Biochemist: The binder covers a patch of helices, strands and a glycine-rich loop on a PadR family transcriptional regulator.

The target sequence is MRATLGLCVLKALDGGATYGYAIASRLEEQGLGAVKGGTLYPLLTRFESAGWVTVQWRAGDGGPGRKYFSLTSLGRRELADQHELWARFAGTVTSFLDHREPHDTNPDEDFPERGTNGNQ

The starting minibinder is MSLREIAEEILEDIIAETIAKYDEDGKKSPEEYYKDAYDLFGFELMQYFSRNLGIKNEEEAEKIAKKLIAEQKDLLEELLEELKSR

Computed backbone of the complex, before any changes:
């Protein structure tokens, strides 16, 4: 999850402006794991510095308000680029993991009728 | 531990982290570090409510967080004054 956290955070912003907790909640709902504010906020700051995200403070009671994040057009291009790179990487890894060794045999299987379904 | 005590503990951790970042980096104004700490406090409260109290409705969580943030006004003001004094 950590290697793809940036991609997932950019994707969470694809639906429009939102705030930090909503981003973390969206990722957790999708099974992408718990994301702490101490990890999420530095990442969003780096995105702002890169020009991928803009920040707007929206008014609240008795304080500075709530920080909202939006993708820029550059951020949308970055999301698309990272998505493509991830898809190619994941496809490559999957192909490598499915690779069968030349002359692959199973010498300890004398009973070929063990066609049980794989698990997980 | 009461919800007020939990909020205070969360805020004390945020204050410590914020001061450490200011001392290491210091490239933003005291007010900017304070605003970021304030926003992170709201985040951490809402996440606590979701994970530990089962409060998934954002509107309900926000109401509770707003009350707790208001109860911690003195610590938040102390943070801002500490940052300005450095």
């Amino acid at each position: 999850m950590r290697a793809t956290l940036g991609l997932c955070v950019l994707k969470a912003l694809d639906g429009g402006a939102t705030y930090g907790y909503a981003i973390a909640s969206r990722l957790e709902e999708q099974g992408l794991g718990a994301v702490k504010g101490g990890t999420l906020y530095p990442l969003l700051t780096r995105f702002e510095s890169a020009g991928w995200v803009t920040v707007q403070w929206r008014a609240g009671d008795g304080g500075p308000g709530r920080k909202y994040f939006s993708l820029t057009s550059l951020g949308r291009r970055e999301l698309a680029d990272q998505h493509e790179l991830w898809a190619r990487f994941a496809g490559t890894v999957t192909s490598f993991l499915d690779h069968r060794e030349p002359h692959d045999t199973n010498p300890d299987e004398d009973f070929p009728e063990r066609g049980t379904n794989g698990n997980q | 531990m009461s919800l007020r005590e939990i909020a205070e503990e969360i805020l004390e951790d945020i204050i410590a982290e914020t001061i450490a970042k200011y001392d290491e980096d210091g490239k933003k104004s005291p007010e900017e570090y304070y605003k970021d700490a304030y926003d992170l406090f709201g985040f951490e409260l809402m996440q606590y409510f979701s994970r530990n109290l089962g409060i998934k409705n954002e509107e309900e969580a926000e109401k509770i967080a707003k009350k707790l943030i208001a109860e911690q006004k003195d610590l938040l003001e102390e943070l801002l004054e500490e940052l300005k004094s450095r």

Structural biologist: Its second and third helices meet that surface. All structures and binding outcomes here are computed predictions, not experimental measurements. Each trial mutates the best binder so far, the parent sequence, and is compared with it.

Biochemist: What happens with p.Asp36Phe and p.Tyr38Gln?

Structural biologist: Binder Asp36 forms a salt bridge with target Lys67, and Tyr38 rests against target Gly63 and Pro64. The pair is predicted to weaken binding greatly. No reliable binding arrangement emerges, perhaps because charge pairing and aromatic packing disappear together.

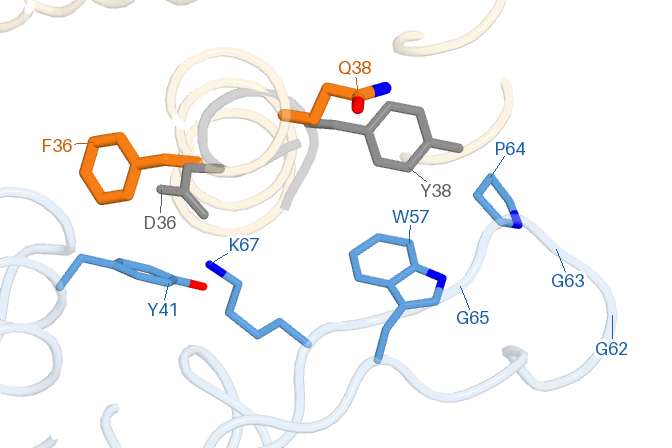
Mutations p.Asp36Phe and p.Tyr38Gln near target Trp57, Pro64 and Lys67, with old side chains gray, new ones orange and target residues blue. Throughout, dashed lines are the polar contacts of just the one model drawn; some don't hold up in repeat predictions, and the text doesn't count them.

Biochemist: And p.Gln47Lys with p.Glu62Asp?

Structural biologist: Binder Gln47 touches target Tyr21 and hydrogen-bonds to the target's Val35 backbone; Glu62 pairs with target Arg66. The modelled interaction gets much weaker. The binder's placement is uncertain, and neither mutation can be singled out.

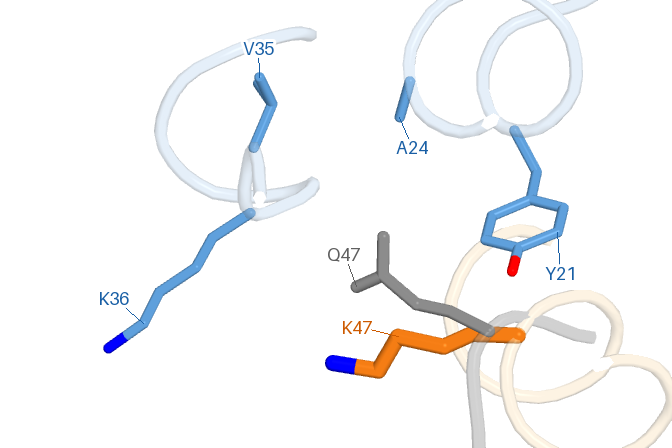
Mutation p.Gln47Lys near target Tyr21 and Val35.

Biochemist: What about p.Gln47Met and p.Lys66Tyr?

Structural biologist: These replace that same glutamine and a lysine paired with target Asp61. They are predicted to boost binding greatly, and both enter the parent sequence. Binder Met47 lies against target Tyr21 and Ala24, Tyr66 grazes target Arg66, and Arg51 now hydrogen-bonds to the target's Val35 backbone. Methionine plausibly suits its nonpolar neighbours, though its contribution isn't isolated.

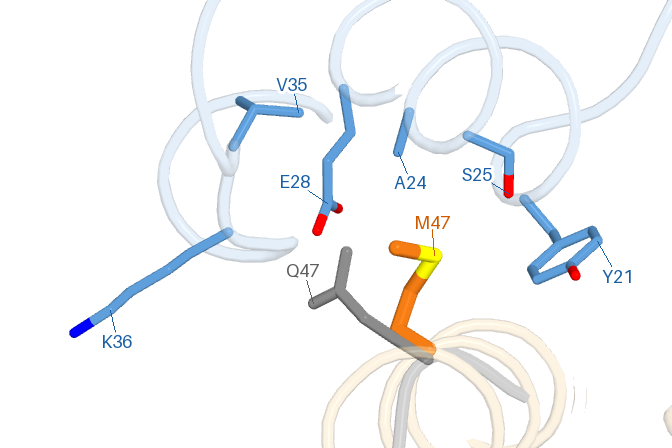
Mutation p.Gln47Met near target Tyr21, Ala24 and Val35.

Biochemist: How do p.Glu44Thr and p.Met46Trp fare?

Structural biologist: Binder Glu44 brushes target Gly37, while Met46 leans on target Tyr21. The combination is predicted to be very damaging. No dependable complex appears; tryptophan may be too bulky there.

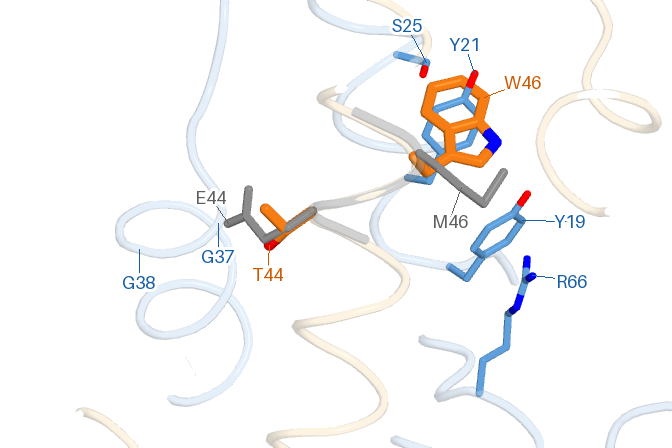
Mutations p.Glu44Thr and p.Met46Trp, overlaid on the parent's pose, near target Gly37 and Tyr21.

Biochemist: And two alanines, p.Asp36Ala and p.Glu44Ala?

Structural biologist: The aspartate pairs with target Lys67, and the glutamate skims target Gly37. This variant badly underperforms in silico. Its contacts are unresolved, but losing the salt bridge could contribute.

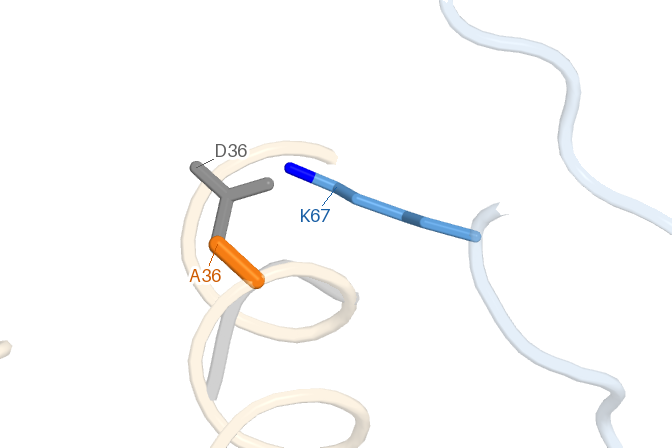
Mutation p.Asp36Ala, overlaid on the parent's pose, beside target Lys67.

Biochemist: What follows from p.Tyr38Phe and p.Met47Glu?

Structural biologist: Binder Tyr38 contacts target Pro64, and Met47 covers target Tyr21 and Ala24. The mutations are predicted to diminish binding sharply. Phe38 reaches target Trp57 and Pro64, but Glu47 scarcely meets target Tyr21, and binder Arg51 loses its backbone hydrogen bond. A carboxylate probably suits that nonpolar patch poorly.

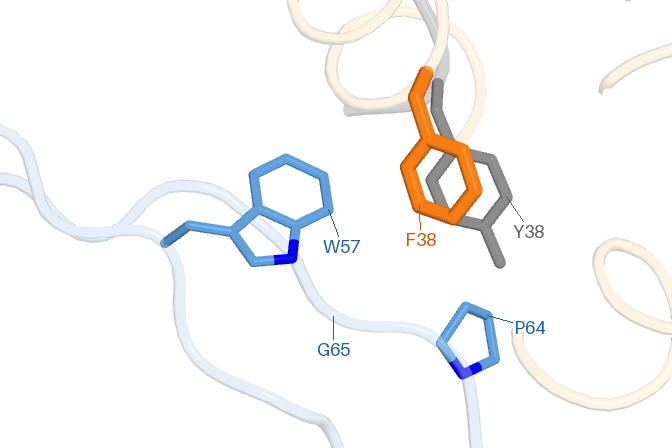
Mutation p.Tyr38Phe near target Trp57 and Pro64.

Biochemist: What about p.Phe43Gln with p.Arg51His?

Structural biologist: Binder Phe43 nestles among target Gly20, Tyr21, Ala24, Gly37, Leu40 and Tyr41. Arg51 forms a salt bridge with target Glu28 and contacts target Ala34 and Val35. Predicted binding weakens drastically. The binder finds no convincing position, possibly because polar glutamine cannot replace that central ring.

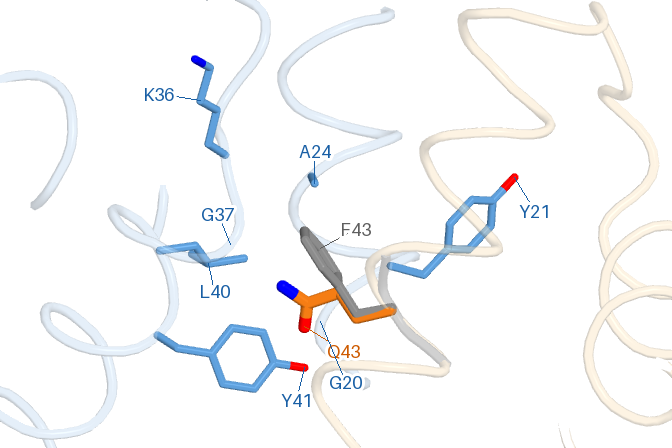
Mutation p.Phe43Gln, overlaid on the parent's pose, among target Tyr21, Leu40 and Tyr41.

Biochemist: And p.Met46Glu with p.Arg51Asn?

Structural biologist: The methionine touches target Tyr21; the arginine reaches target Glu28, Ala34 and Val35. The modelled interaction becomes far weaker. Binder Glu46 keeps the tyrosine contact and pairs with target Arg66, but Asn51 has no lasting partner, and Glu58 loses its hydrogen bond to target Tyr19. The new salt bridge apparently cannot compensate.

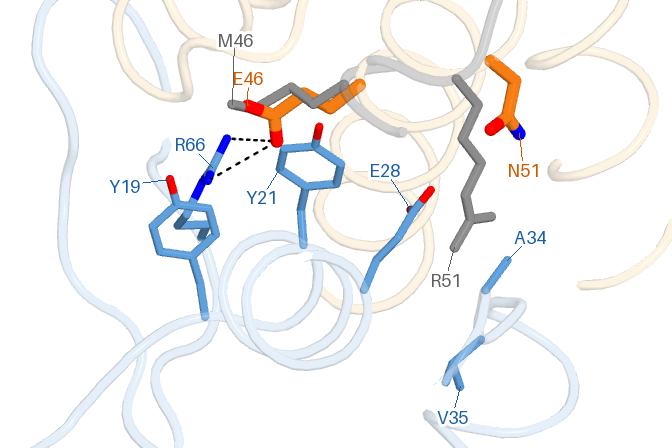
Mutations p.Met46Glu and p.Arg51Asn near target Tyr21, Glu28 and Arg66.

Biochemist: How about p.Arg51Leu and p.Glu58Asp?

Structural biologist: Alongside that arginine, this changes binder Glu58, which hydrogen-bonds to target Tyr19 and touches target Tyr21. The pair is predicted to be highly damaging. The geometry is uncertain, but leucine cannot form a salt bridge, and aspartate may be too short.

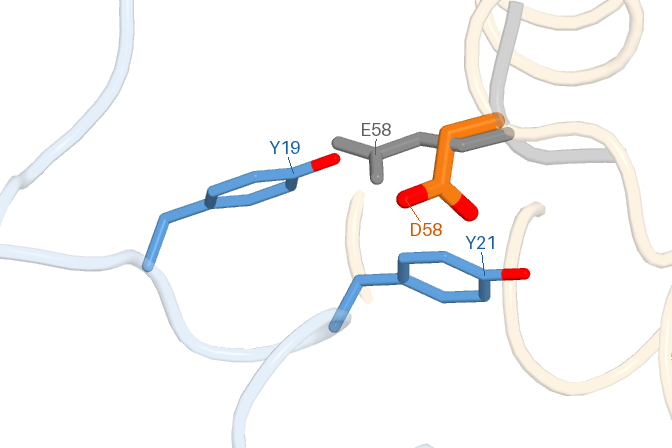
Mutation p.Glu58Asp, overlaid on the parent's pose, near target Tyr19 and Tyr21.

Biochemist: And p.Arg51Tyr with p.Glu58Tyr?

Structural biologist: The original residues make those same polar links to target Glu28, Val35 and Tyr19. In silico, the variant underperforms severely. No clear docking emerges; rigid rings may be poor substitutes for flexible, charged side chains.

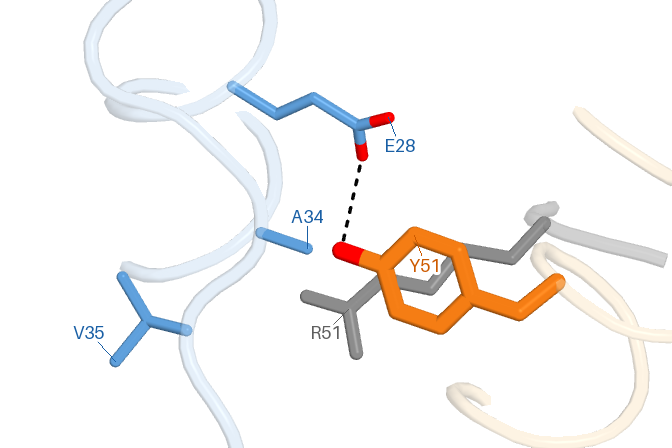
Mutation p.Arg51Tyr near target Glu28, Ala34 and Val35.

Biochemist: What do p.Asp39Ser and p.Phe43Tyr do?

Structural biologist: Binder Asp39 hydrogen-bonds to the target's Tyr41 and Lys67 backbone, while Phe43 sits between target Tyr21 and Tyr41. They are predicted to weaken binding substantially. Without a trustworthy arrangement, I can only suggest that serine lacks reach or the added ring hydroxyl fits poorly.

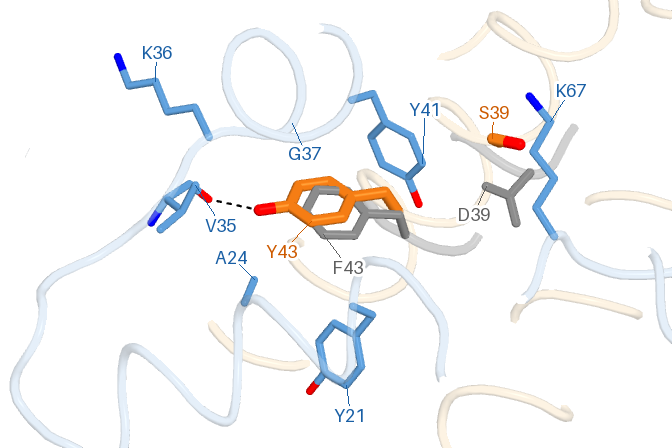
Mutations p.Asp39Ser and p.Phe43Tyr near target Tyr21, Tyr41 and Lys67.

Biochemist: And p.Ser50Lys with p.Glu62Asp?

Structural biologist: Binder Ser50 only grazes target Tyr21, and Glu62 pairs with target Arg66. This is predicted to be advantageous, and both mutations join the parent sequence. Lys50 lies along target Tyr21 and Ser25 and forms a salt bridge with target Glu29, while Asp62 retains the arginine pairing. Lysine's length and charge may explain the gain. Since Asp62 is accommodated here, Lys47 looks the likelier problem in the second trial.

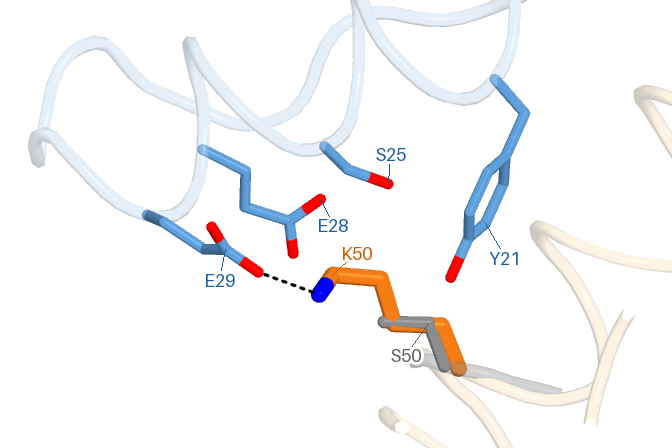
Mutation p.Ser50Lys near target Tyr21, Ser25 and Glu29.

Biochemist: What about p.Asp36Met and p.Lys67Glu?

Structural biologist: Binder Asp36 pairs with target Lys67; the binder's own Lys67 has no consistent target contact. The modelled interaction gets weaker. Met36 merely brushes target Trp57, and Glu67 stays unengaged, so the missing salt bridge is a plausible cause.

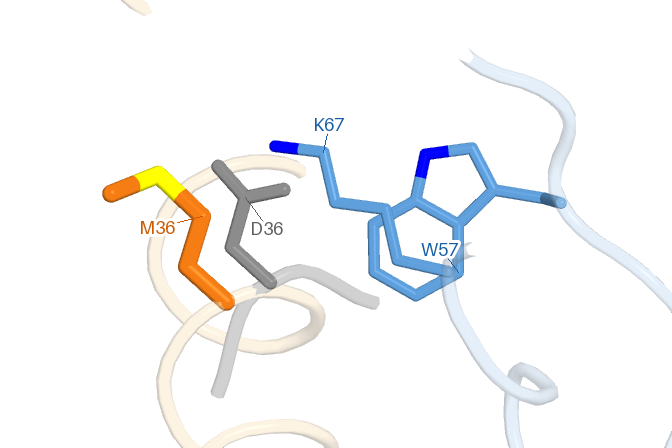
Mutation p.Asp36Met near target Trp57 and Lys67.

Biochemist: How do p.Met47Leu and p.Arg51His compare?

Structural biologist: The methionine contacts target Tyr21 and Ala24, the arginine target Glu28 and Val35. The pair is predicted to be tolerated, with little change, so the parent sequence stays. Binder Leu47 lightly touches target Tyr21 and Val35. His51 hydrogen-bonds to target Glu28, which also becomes Lys50's salt-bridge partner, perhaps offsetting the losses. That points toward Gln43 as the problem in the earlier histidine trial, although the parent differs.

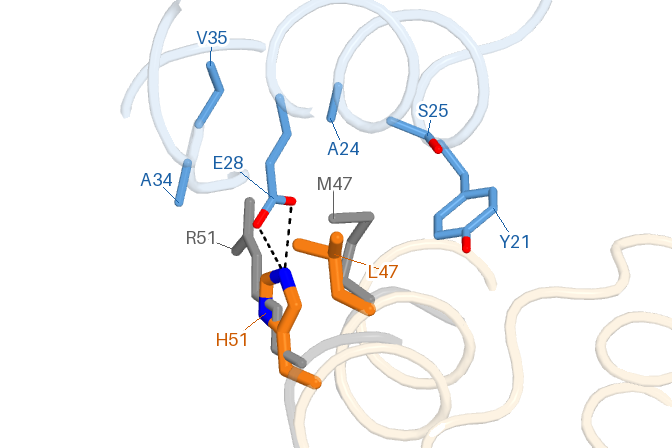
Mutations p.Met47Leu and p.Arg51His near target Tyr21, Glu28 and Val35.

Biochemist: And p.Asp39Met with p.Met46Phe?

Structural biologist: Binder Asp39 hydrogen-bonds to target Tyr41 and Lys67, and Met46 meets target Tyr21. The mutations are predicted to diminish binding greatly. Placement is unreliable; methionine cannot reproduce those hydrogen bonds, and phenylalanine might crowd target Tyr21.

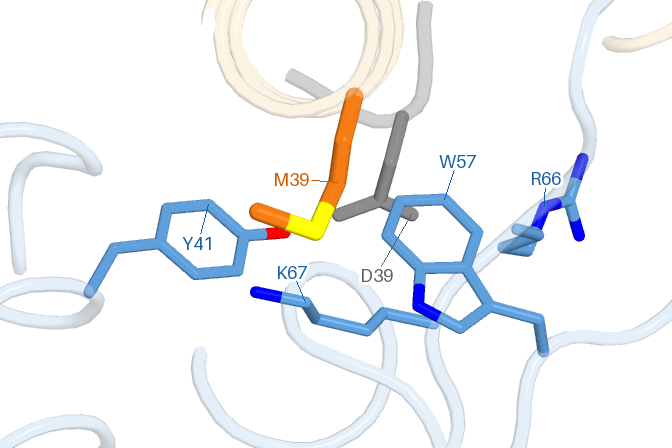
Mutation p.Asp39Met near target Tyr41, Trp57 and Lys67.

Biochemist: What about p.Lys50Ser and p.Tyr66Glu?

Structural biologist: Binder Lys50 contacts target Tyr21, Ser25 and Glu29, while Tyr66 now covers target Gly62, Gly63 and Pro64. Predicted binding is essentially unchanged, and neither mutation is kept. Ser50 touches target Tyr21, Glu66 meets target Gly63, and binder Asp62 gains loop contacts. These may compensate, but the result cautions against crediting Lys50 alone for the earlier gain.

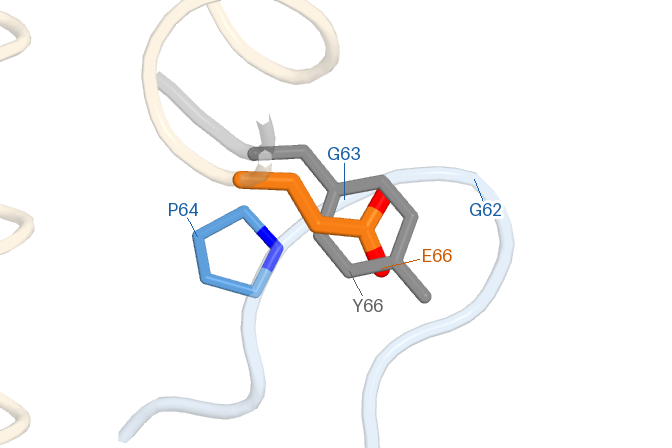
Mutation p.Tyr66Glu beside target Gly62, Gly63 and Pro64.

Biochemist: Which design comes out best overall?

Structural biologist: The one carrying p.Gln47Met, p.Ser50Lys, p.Glu62Asp and p.Lys66Tyr, which far outperforms the start in silico.

Its sequence is MSLREIAEEILEDIIAETIAKYDEDGKKSPEEYYKDAYDLFGFELMMYFKRNLGIKNEEEADKIAYKLIAEQKDLLEELLEELKSR

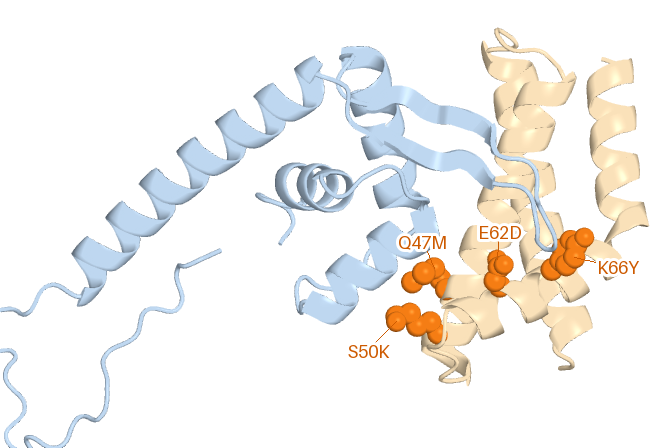
The final complex, with the target pale blue, the binder pale orange and side chains differing from the start as orange spheres.

Biochemist: So what does this target want from a binder?

Structural biologist: The predictions favor a nonpolar centre on the second helix: Phe43, Met46 and Met47 around target Tyr21, with leucine apparently acceptable at 47. Around it they favor acidic side chains: Asp36 for target Lys67, Asp39 for the target's Tyr41 and Lys67 backbone, Glu58 for target Tyr19, and an acid at 62 for target Arg66.

Facing target Glu28 and Glu29, they favor basic or hydrogen-bonding residues, namely Arg51, or histidine there alongside Lys50. Binder Tyr38 and Tyr66 cover the loop around target Pro64, although Lys50 and Tyr66 can be replaced together at little predicted cost.

They argue against charge at 47, large rings at 46, polar replacements at 43, and removing the acids at 36 and 39. Because every trial changes two residues, these individual preferences remain inferences.